Side-chain swaps in an antibody Fv modelled against a Cellvibrionales addiction module protein

An isoleucine near the end of a helix stood out as a hydrophobic patch in an otherwise acid-rich site on the target, an addiction module protein from Cellvibrionales. The binder was an antibody Fv with chains VH and VL, each numbered sequentially. All structures and binding outcomes were computed, and none was measured.

Target sequence: MELSLIQIALLIELTDKEIKQLKQVIDNPSSADDEVDDCGELSTQYIALESALAALYKSKWSKDCGQPSYEELAKKYTR

Starting design: VH: DVQLQESGPSLVKPSQTLSLTCSVTGDNVGKRQRSWIRKFPGNRLEYMGYVSADGGVDYNPSLKSRISITRDTSKNQYYLDLNSVTTEDTATYYCANGGMFYWGQGTLVTVSA VL: DIVLTQSPATLSVTPGNSVSLSCRASQSVGSLLHWYQQKSHESPRLLIKYASQLSSGIPSRFSGSGSGTDFTLSINSVETEDFGMYFCQQNYNLLPTFGGGTKLEIK

Backbone model:
């Protein structure tokens, strides 16, 4: 069973949301040191997952498929 | 208080396997990602790889054919095996925790005939 | 690989003066950039984590700034104990890499 392009896009969106939530914890001055470190470690894993999903999206995408290119899709994600 | 201590031979002959042990105190070895890093003469640092909390491994591609990182939760230790060493593998080897915020003291391994 | 380029390679400073050390990444690493000090015959010591967060037990004269590709470690009023090597390190992806280091030495 292969993931569809739409399913990959949804996974990219979920992964980006998680990265943003982890960043909020990391950047919050009130966060405990061990919580920051745990979130940092997890953030690295989700960023790697997002890169893998982006590569997968690009490999399945074609110009006339009816879905945005990865570059168009990625415009809404900030780092 | 978490402490990491490397141990193993300081001299290894070319073509042999370099085997090092990291002993962990103050934490369970299986609860965190456990890494190996080495520092070459001339101060260049190289990340070698890790064993994750769930037992998976990921290795620096430059080493992937020669490296093995394993652990023994009953001894609270994890290990580095580097096969087929050459003089270019002479370095100080460090074990490290999680995001590499905690390092052992390092152990110098010289590869020489 | 994400390449970290540190400059200058050597920085000579009179104690009491302030310095800035540069680390530039070949691609964005967000804030996942850390700074270490290493003195002769010692293991690396974490100074700054996540670009700007002072590690526990590190004097407040150390600070970090930057995000993305350009990062700075600043030492305000350098003390004699600060001389040694300084490395940046990224763990943005699954292959962490280190900068080549900046040697901080007495002028």
């Amino acid at each position: 069973m292969e993931l569809s392009l739409i399913q990959i896009a949804l996974l990219i969106e979920l992964t980006d949301k998680e990265i943003k939530q982890l960043k909020q914890v990391i950047d919050n001055p009130s966060s405990a040191d061990d919580e920051v470190d745990d979130c940092g470690e997890l953030s690295t894993q989700y960023i790697a997952l997002e890169s893998a999903l982006a590569a997968l999206y690009k490999s399945k995408w074609s110009k006339d498929c009816g879905q945005p290119s990865y570059e168009e899709l990625a415009k809404k994600y900030t780092r | 208080d978490v402490q990491l201590q490397e141990s193993g031979p300081s001299l290894v002959k070319p073509s042999q396997t370099l085997s090092l042990t990291c002993s962990v105190t103050g934490d369970n070895v299986g609860k965190r990602q456990r890494s190996w890093i080495r520092k070459f003469p001339g101060n260049r640092l190289e990340y070698m790889g890790y064993v994750s909390a769930d037992g998976g491994v990921d290795y620096n591609p430059s080493l992937k054919s020669r490296i093995s990182i394993t652990r023994d939760t009953s001894k609270n230790q994890y290990y580095l095996d580097l096969n087929s060493v050459t003089t270019e593998d002479t370095a100080t080897y460090y074990c490290a925790n999680g995001g590499m915020f905690y390092w052992g003291q390092g152990t110098l391994v010289t590869v020489s005939a | 690989d994400i390449v970290l380029t540190q400059s200058p390679a050597t920085l000579s400073v009179t104690p009491g003066n302030s310095v800035s050390l540069s680390c530039r990444a070949s691609q964005s690493v967000g804030s996942l950039l850390h700074w270490y000090q290493q003195k002769s015959h010692e293991s690396p010591r974490l100074l700054i984590k996540y670009a700007s967060q002072l590690s526990s037990g590190i004097p407040s004269r150390f600070s970090g700034s930057g995000s993305g590709t350009d990062f700075t470690l600043s030492i305000n009023s350098v003390e004699t104990e600060d001389f040694g090597m300084y490395f940046c390190q990224q763990n943005y992806n699954l292959l962490p890499t280190f900068g080549g280091g900046t040697k901080l030495e007495i002028k």

In the starting model, that isoleucine, target I26, lay against VL Y50 and hydrogen-bonded through its backbone to VL Q53. VL K49 and VH R32 formed salt bridges with the target's acidic helix, and CDR-L3 rested farther along it. Each mutant was compared with the parent sequence, meaning the best design up to that point.

For the VL Q53F mutant, the predicted strength of binding shrank. The glutamine in CDR-L2 had hydrogen-bonded to the backbone of target I26, which a phenylalanine side chain cannot do. That loss was a plausible cause, although the mutant could not be placed reliably on the target.

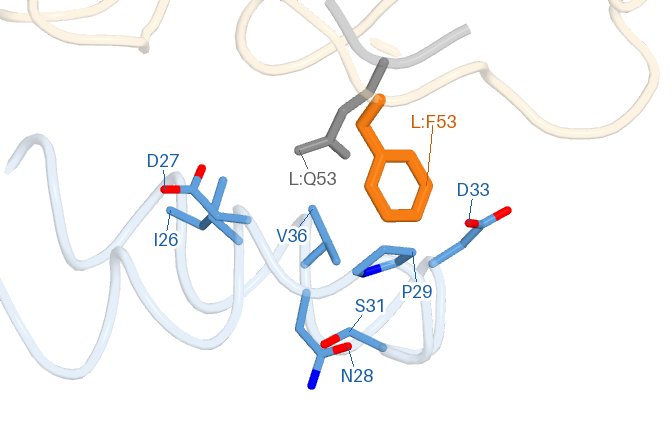
VL Q53F is shown near target I26, N28 and V36, with the old side chain gray, the new one orange and target residues blue. Each close-up shows one of several predicted models, with close polar atoms joined by dashes; the text goes by what most predictions agree on, which may be fewer bonds.

As for VH Q33R with VL Y50K, the binder ended up binding far worse in the prediction. VH Q33 in CDR-H1 had only grazed target E41 and Q45, whereas VL Y50 in CDR-L2 had lain against target I26, V36 and G40. Lysine probably covered that nonpolar patch poorly, but no dependable complex emerged, and the effects of the swaps could not be separated.

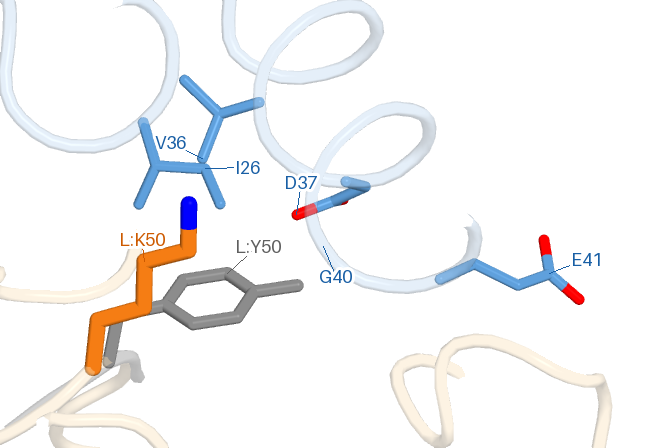
VL Y50K is shown near target I26, V36 and G40, with the mutant laid onto the parent's pose.

VL G30E against the parent sequence gave the advantage in predicted binding to the mutant. The glycine in CDR-L1 had made no lasting contact, while the glutamate lay against target R79 and formed a salt bridge with it. An added negative charge apparently suited this acidic target because it met a basic residue. The swap was carried forward.

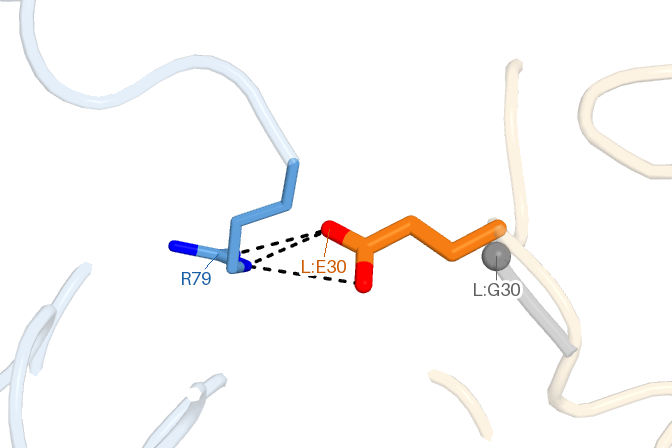
VL G30E is shown with target R79.

The VL L32P swap was expected to leave the binder less able to bind the target. The CDR-L1 leucine had brushed target I47. Proline lost that touch, and VL E30 no longer packed against target R79, suggesting that the constrained proline backbone had disturbed the loop.

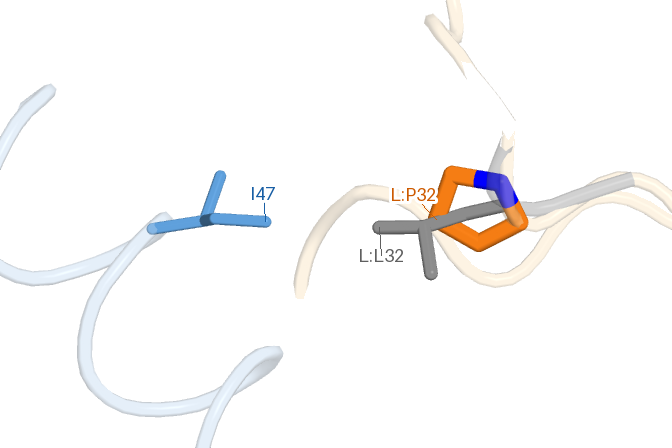
VL L32P is shown with target I47.

In our computational screen, VL L94F was predicted to weaken binding. The CDR-L3 leucine had rested on target A48, and the mutant's position on the target was uncertain. A rigid, larger ring may have fitted poorly so close to the helix.

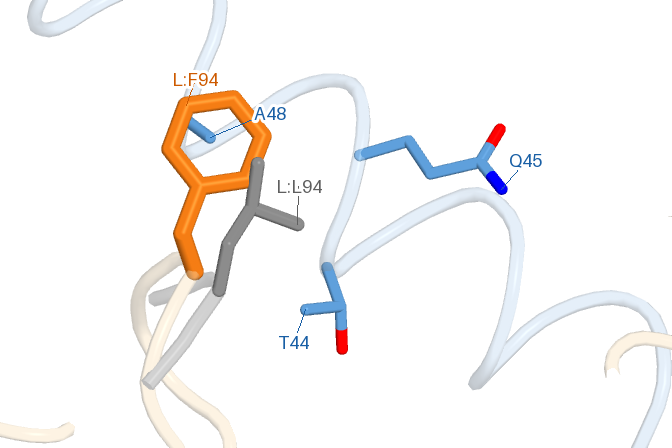
VL L94F is shown near target T44, Q45 and A48.

For the mutant combining VL Y50T and VL L94D, computed binding strength fell. The swaps removed both the ring covering target I26, V36 and G40 and the leucine on target A48. A short threonine and a charged aspartate seemed poor partners for these nonpolar surfaces, but the model gave no trustworthy arrangement, and neither swap could be blamed alone.

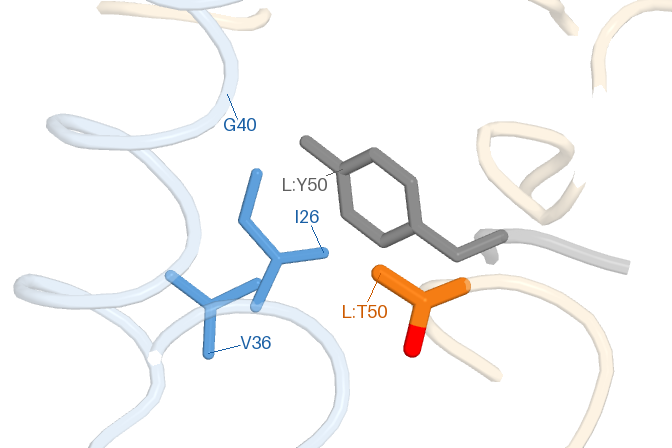
VL Y50T is shown near target I26, V36 and G40.

With VL Y92W, the modelled binder ended up binding worse. Tyrosine and tryptophan at this CDR-L3 position both packed against target I47, so the contacts did not explain the decline.

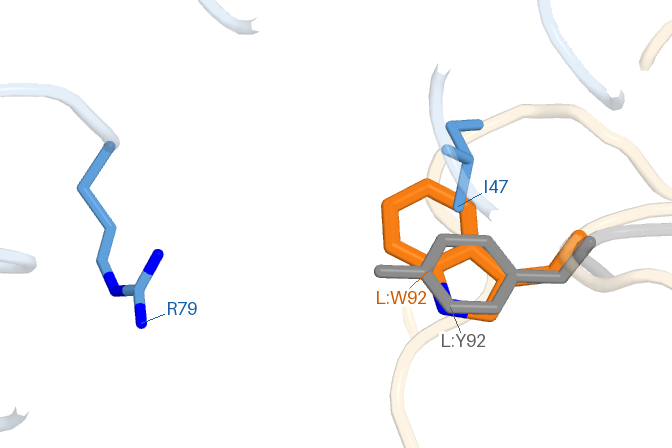
VL Y92W is shown near target I47 and R79.

Between VL Y50W and the parent sequence, predicted binding favored the parent. Tryptophan kept an aromatic ring where tyrosine had met target I26, V36 and G40, yet the mutant found no well-defined placement. Aromatic character alone was evidently insufficient, and the size or hydroxyl group of tyrosine may have mattered.

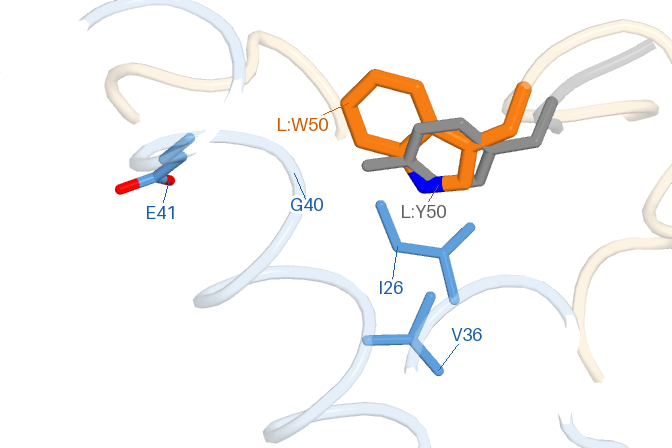
VL Y50W is shown near target I26, V36, G40 and E41.

Together, VL Q53R and VL P96F were expected to leave the binder better able to bind the target. Arginine kept the hydrogen bond to the backbone of target I26, added another to that of N28, and lay against V36. Its long, donor-rich side chain seemed well matched to the exposed backbone where the helix ended. In CDR-L3, phenylalanine reached target T44, whereas proline had made no stable contact. Both swaps were carried forward, with the credit unresolved between them.

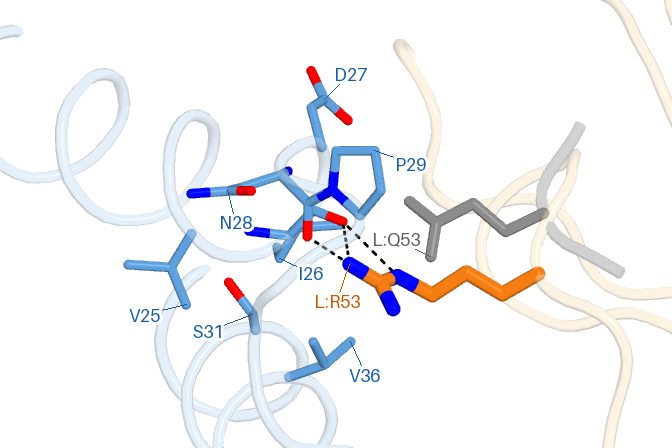
VL Q53R is shown near target I26, N28 and V36.

The screen predicted that VL S31N would leave binding essentially unchanged. Serine and asparagine at this CDR-L1 position each hydrogen-bonded to target D27, so one small polar side chain appeared to stand in for the other. The parent sequence kept its serine.

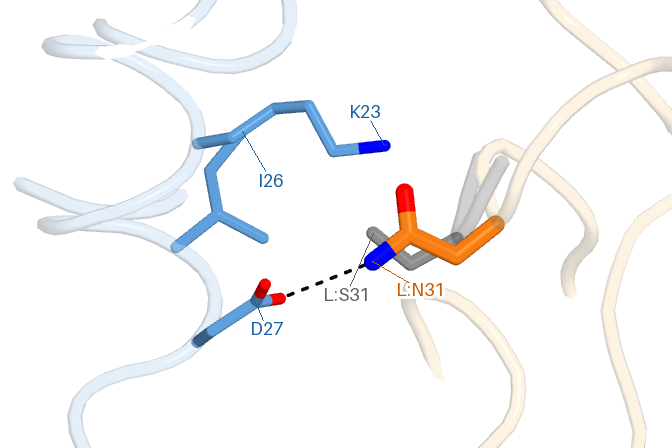
VL S31N is shown near target K23, I26 and D27.

For the mutant carrying VH R32Y and VH F101N, predicted binding strength dropped. The CDR-H1 arginine had formed salt bridges with target D38 and E41, and the CDR-H3 phenylalanine had leaned on target D37. Neither replacement engaged the target consistently. Lost charge pairing, lost packing or both could have been responsible.

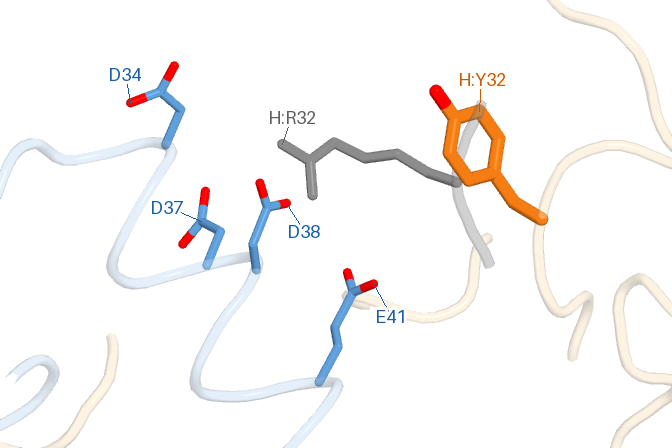
VH R32Y is shown near target D34, D37, D38 and E41.

As for VL S31F, the binder was predicted to bind about as well as before. Phenylalanine exchanged the hydrogen bond to target D27 for packing against target K23 and I26. Elsewhere, VL R53 gained a hydrogen bond to the backbone of target S31, while VL F96 came away from target T44. The gains and losses may have cancelled, and the swap was not kept.

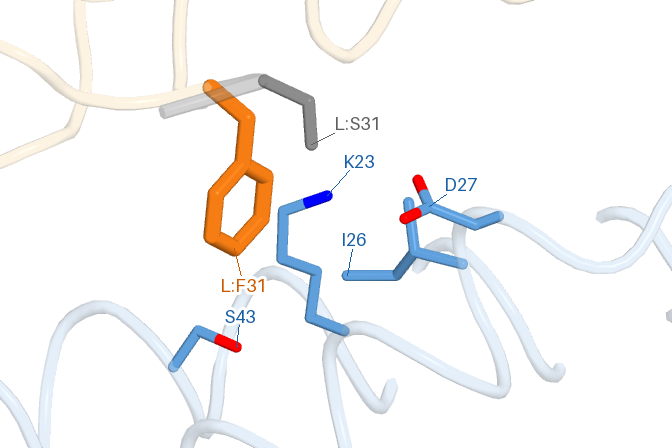
VL S31F is shown near target K23, I26, D27 and S43.

VH R32K against the parent sequence was roughly a tie in computed binding. Lysine only skimmed target D38, where arginine had bridged to D38 and E41, and VL F96 lost its contact with target T44. Those salt bridges therefore seemed dispensable, at least while a positive charge remained near the acidic patch. The arginine was retained.

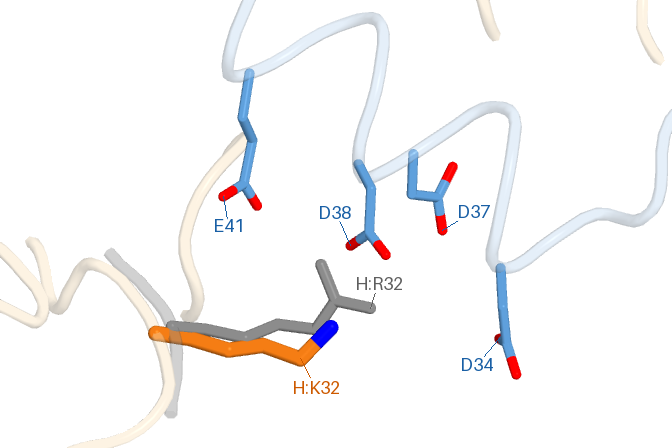
VH R32K is shown near target D34, D37, D38 and E41.

The pairing of VL Y50N and VL R53G was expected to leave the binder far less able to bind the target. Asparagine still touched target I26 but no longer V36 or G40, and glycine gave up all of the arginine's contacts. VL K49 also lost its salt bridge to target D37. New contacts from VH Q33 to target E41 and from VH G99 to target D37 did not compensate, which suggested that CDR-L2 as a whole anchored the interface.

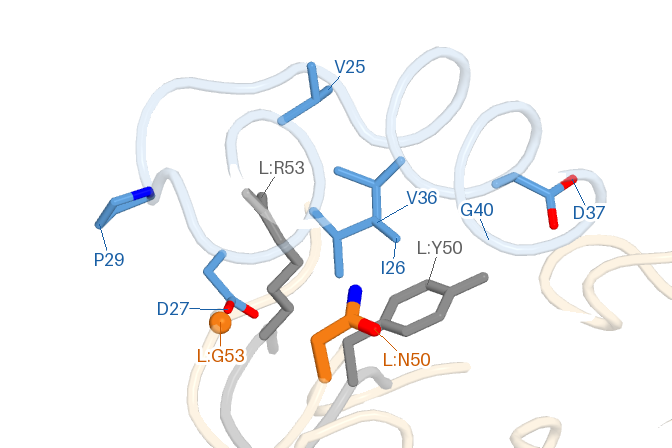
VL Y50N and VL R53G are shown near target I26, V36, D37 and G40.

In the screen, VH F101L with VL Y92I was predicted to weaken binding. Leucine failed to keep the phenylalanine's contact with target D37, while isoleucine still met target I47. VL F96 left target T44, and VH Q33 gained a backbone hydrogen bond with target E41. Either lost ring could have mattered, since neither swap was tested alone.

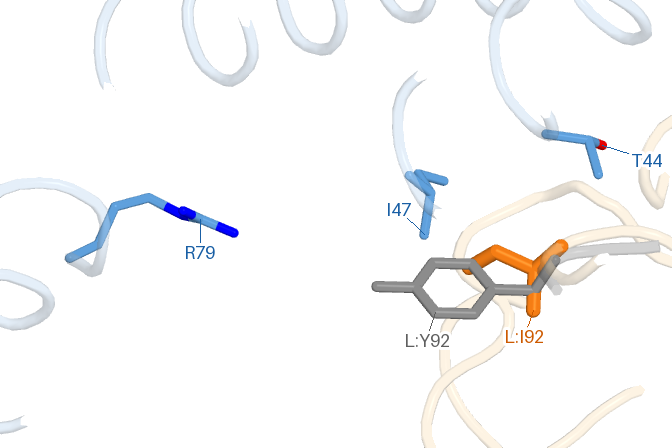
VL Y92I is shown near target T44, I47 and R79.

For the VL N91G mutant, the predicted strength of binding grew. This CDR-L3 position kept its backbone hydrogen bond with target T44 without the side chain. VL L94 now also packed against T44, although VH R32 lost its salt bridge to target D38. Glycine may have given the loop the room or flexibility to settle against the helix. The swap was carried forward.

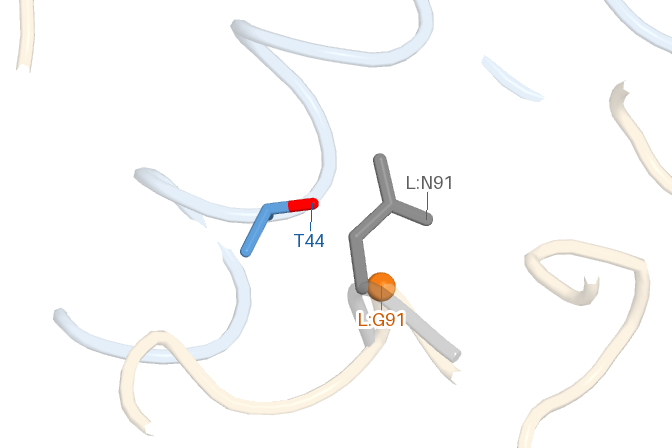
VL N91G is shown with target T44.

With VL K49G, the binder ended up binding worse in the calculation. This framework lysine had formed salt bridges with target D33 and D37, and glycine offered nothing in their place. Hydrogen bonds from VL S31 to target D27 and from VL R53 to the target I26 backbone also disappeared, while VH R32 regained target D38 and VH Q33 engaged target E41. The lysine probably helped to position its VL neighbors as well as pairing charges.

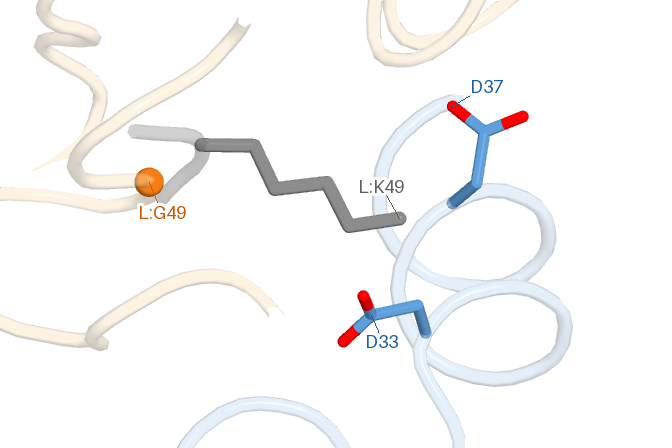
VL K49G is shown near target D33 and D37.

The best design overall carried VL G30E, Q53R, N91G and P96F, with VH unchanged. It was predicted to bind far better than the starting design, and its interface was modelled with confidence.

Final design: VH: DVQLQESGPSLVKPSQTLSLTCSVTGDNVGKRQRSWIRKFPGNRLEYMGYVSADGGVDYNPSLKSRISITRDTSKNQYYLDLNSVTTEDTATYYCANGGMFYWGQGTLVTVSA VL: DIVLTQSPATLSVTPGNSVSLSCRASQSVESLLHWYQQKSHESPRLLIKYASRLSSGIPSRFSGSGSGTDFTLSINSVETEDFGMYFCQQGYNLLFTFGGGTKLEIK

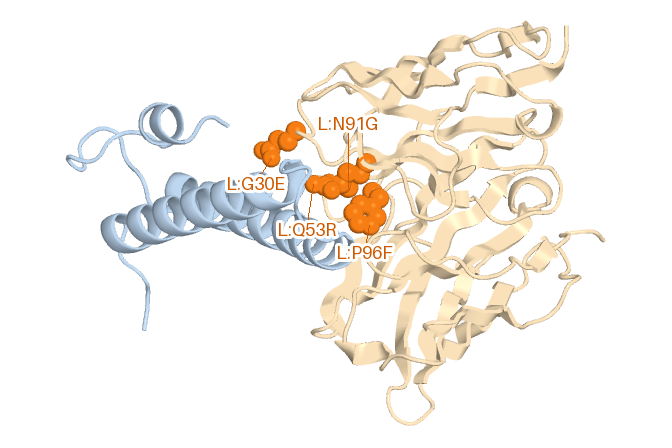
The whole final complex is shown with the target pale blue, the binder pale orange and the side chains that differ from the start as orange spheres.

Taken together, the predictions favored an interface carried mainly by VL. At its center were tyrosine at VL 50 over target I26, V36 and G40, a hydrogen-bond donor at VL 53 facing the target backbone, and lysine at VL 49 opposite target D33 and D37. Arginine was the preferred residue at VL 53, though its benefit was seen only alongside VL F96, whose contact with target T44 came and went. Glutamate was favored at VL 30, beside target R79. Along target T44, I47 and A48, the models preferred glycine at VL 91, tyrosine at VL 92 and leucine at VL 94. VL 31 tolerated polar or aromatic side chains, and VH 32 accepted either arginine or lysine.

The predictions argued against bulkier rings at VL 50, 92 or 94, phenylalanine at VL 53, proline at VL 32, and trimming the side chains in and beside CDR-L2. They also leaned toward keeping VH F101, although it was only ever replaced together with another residue.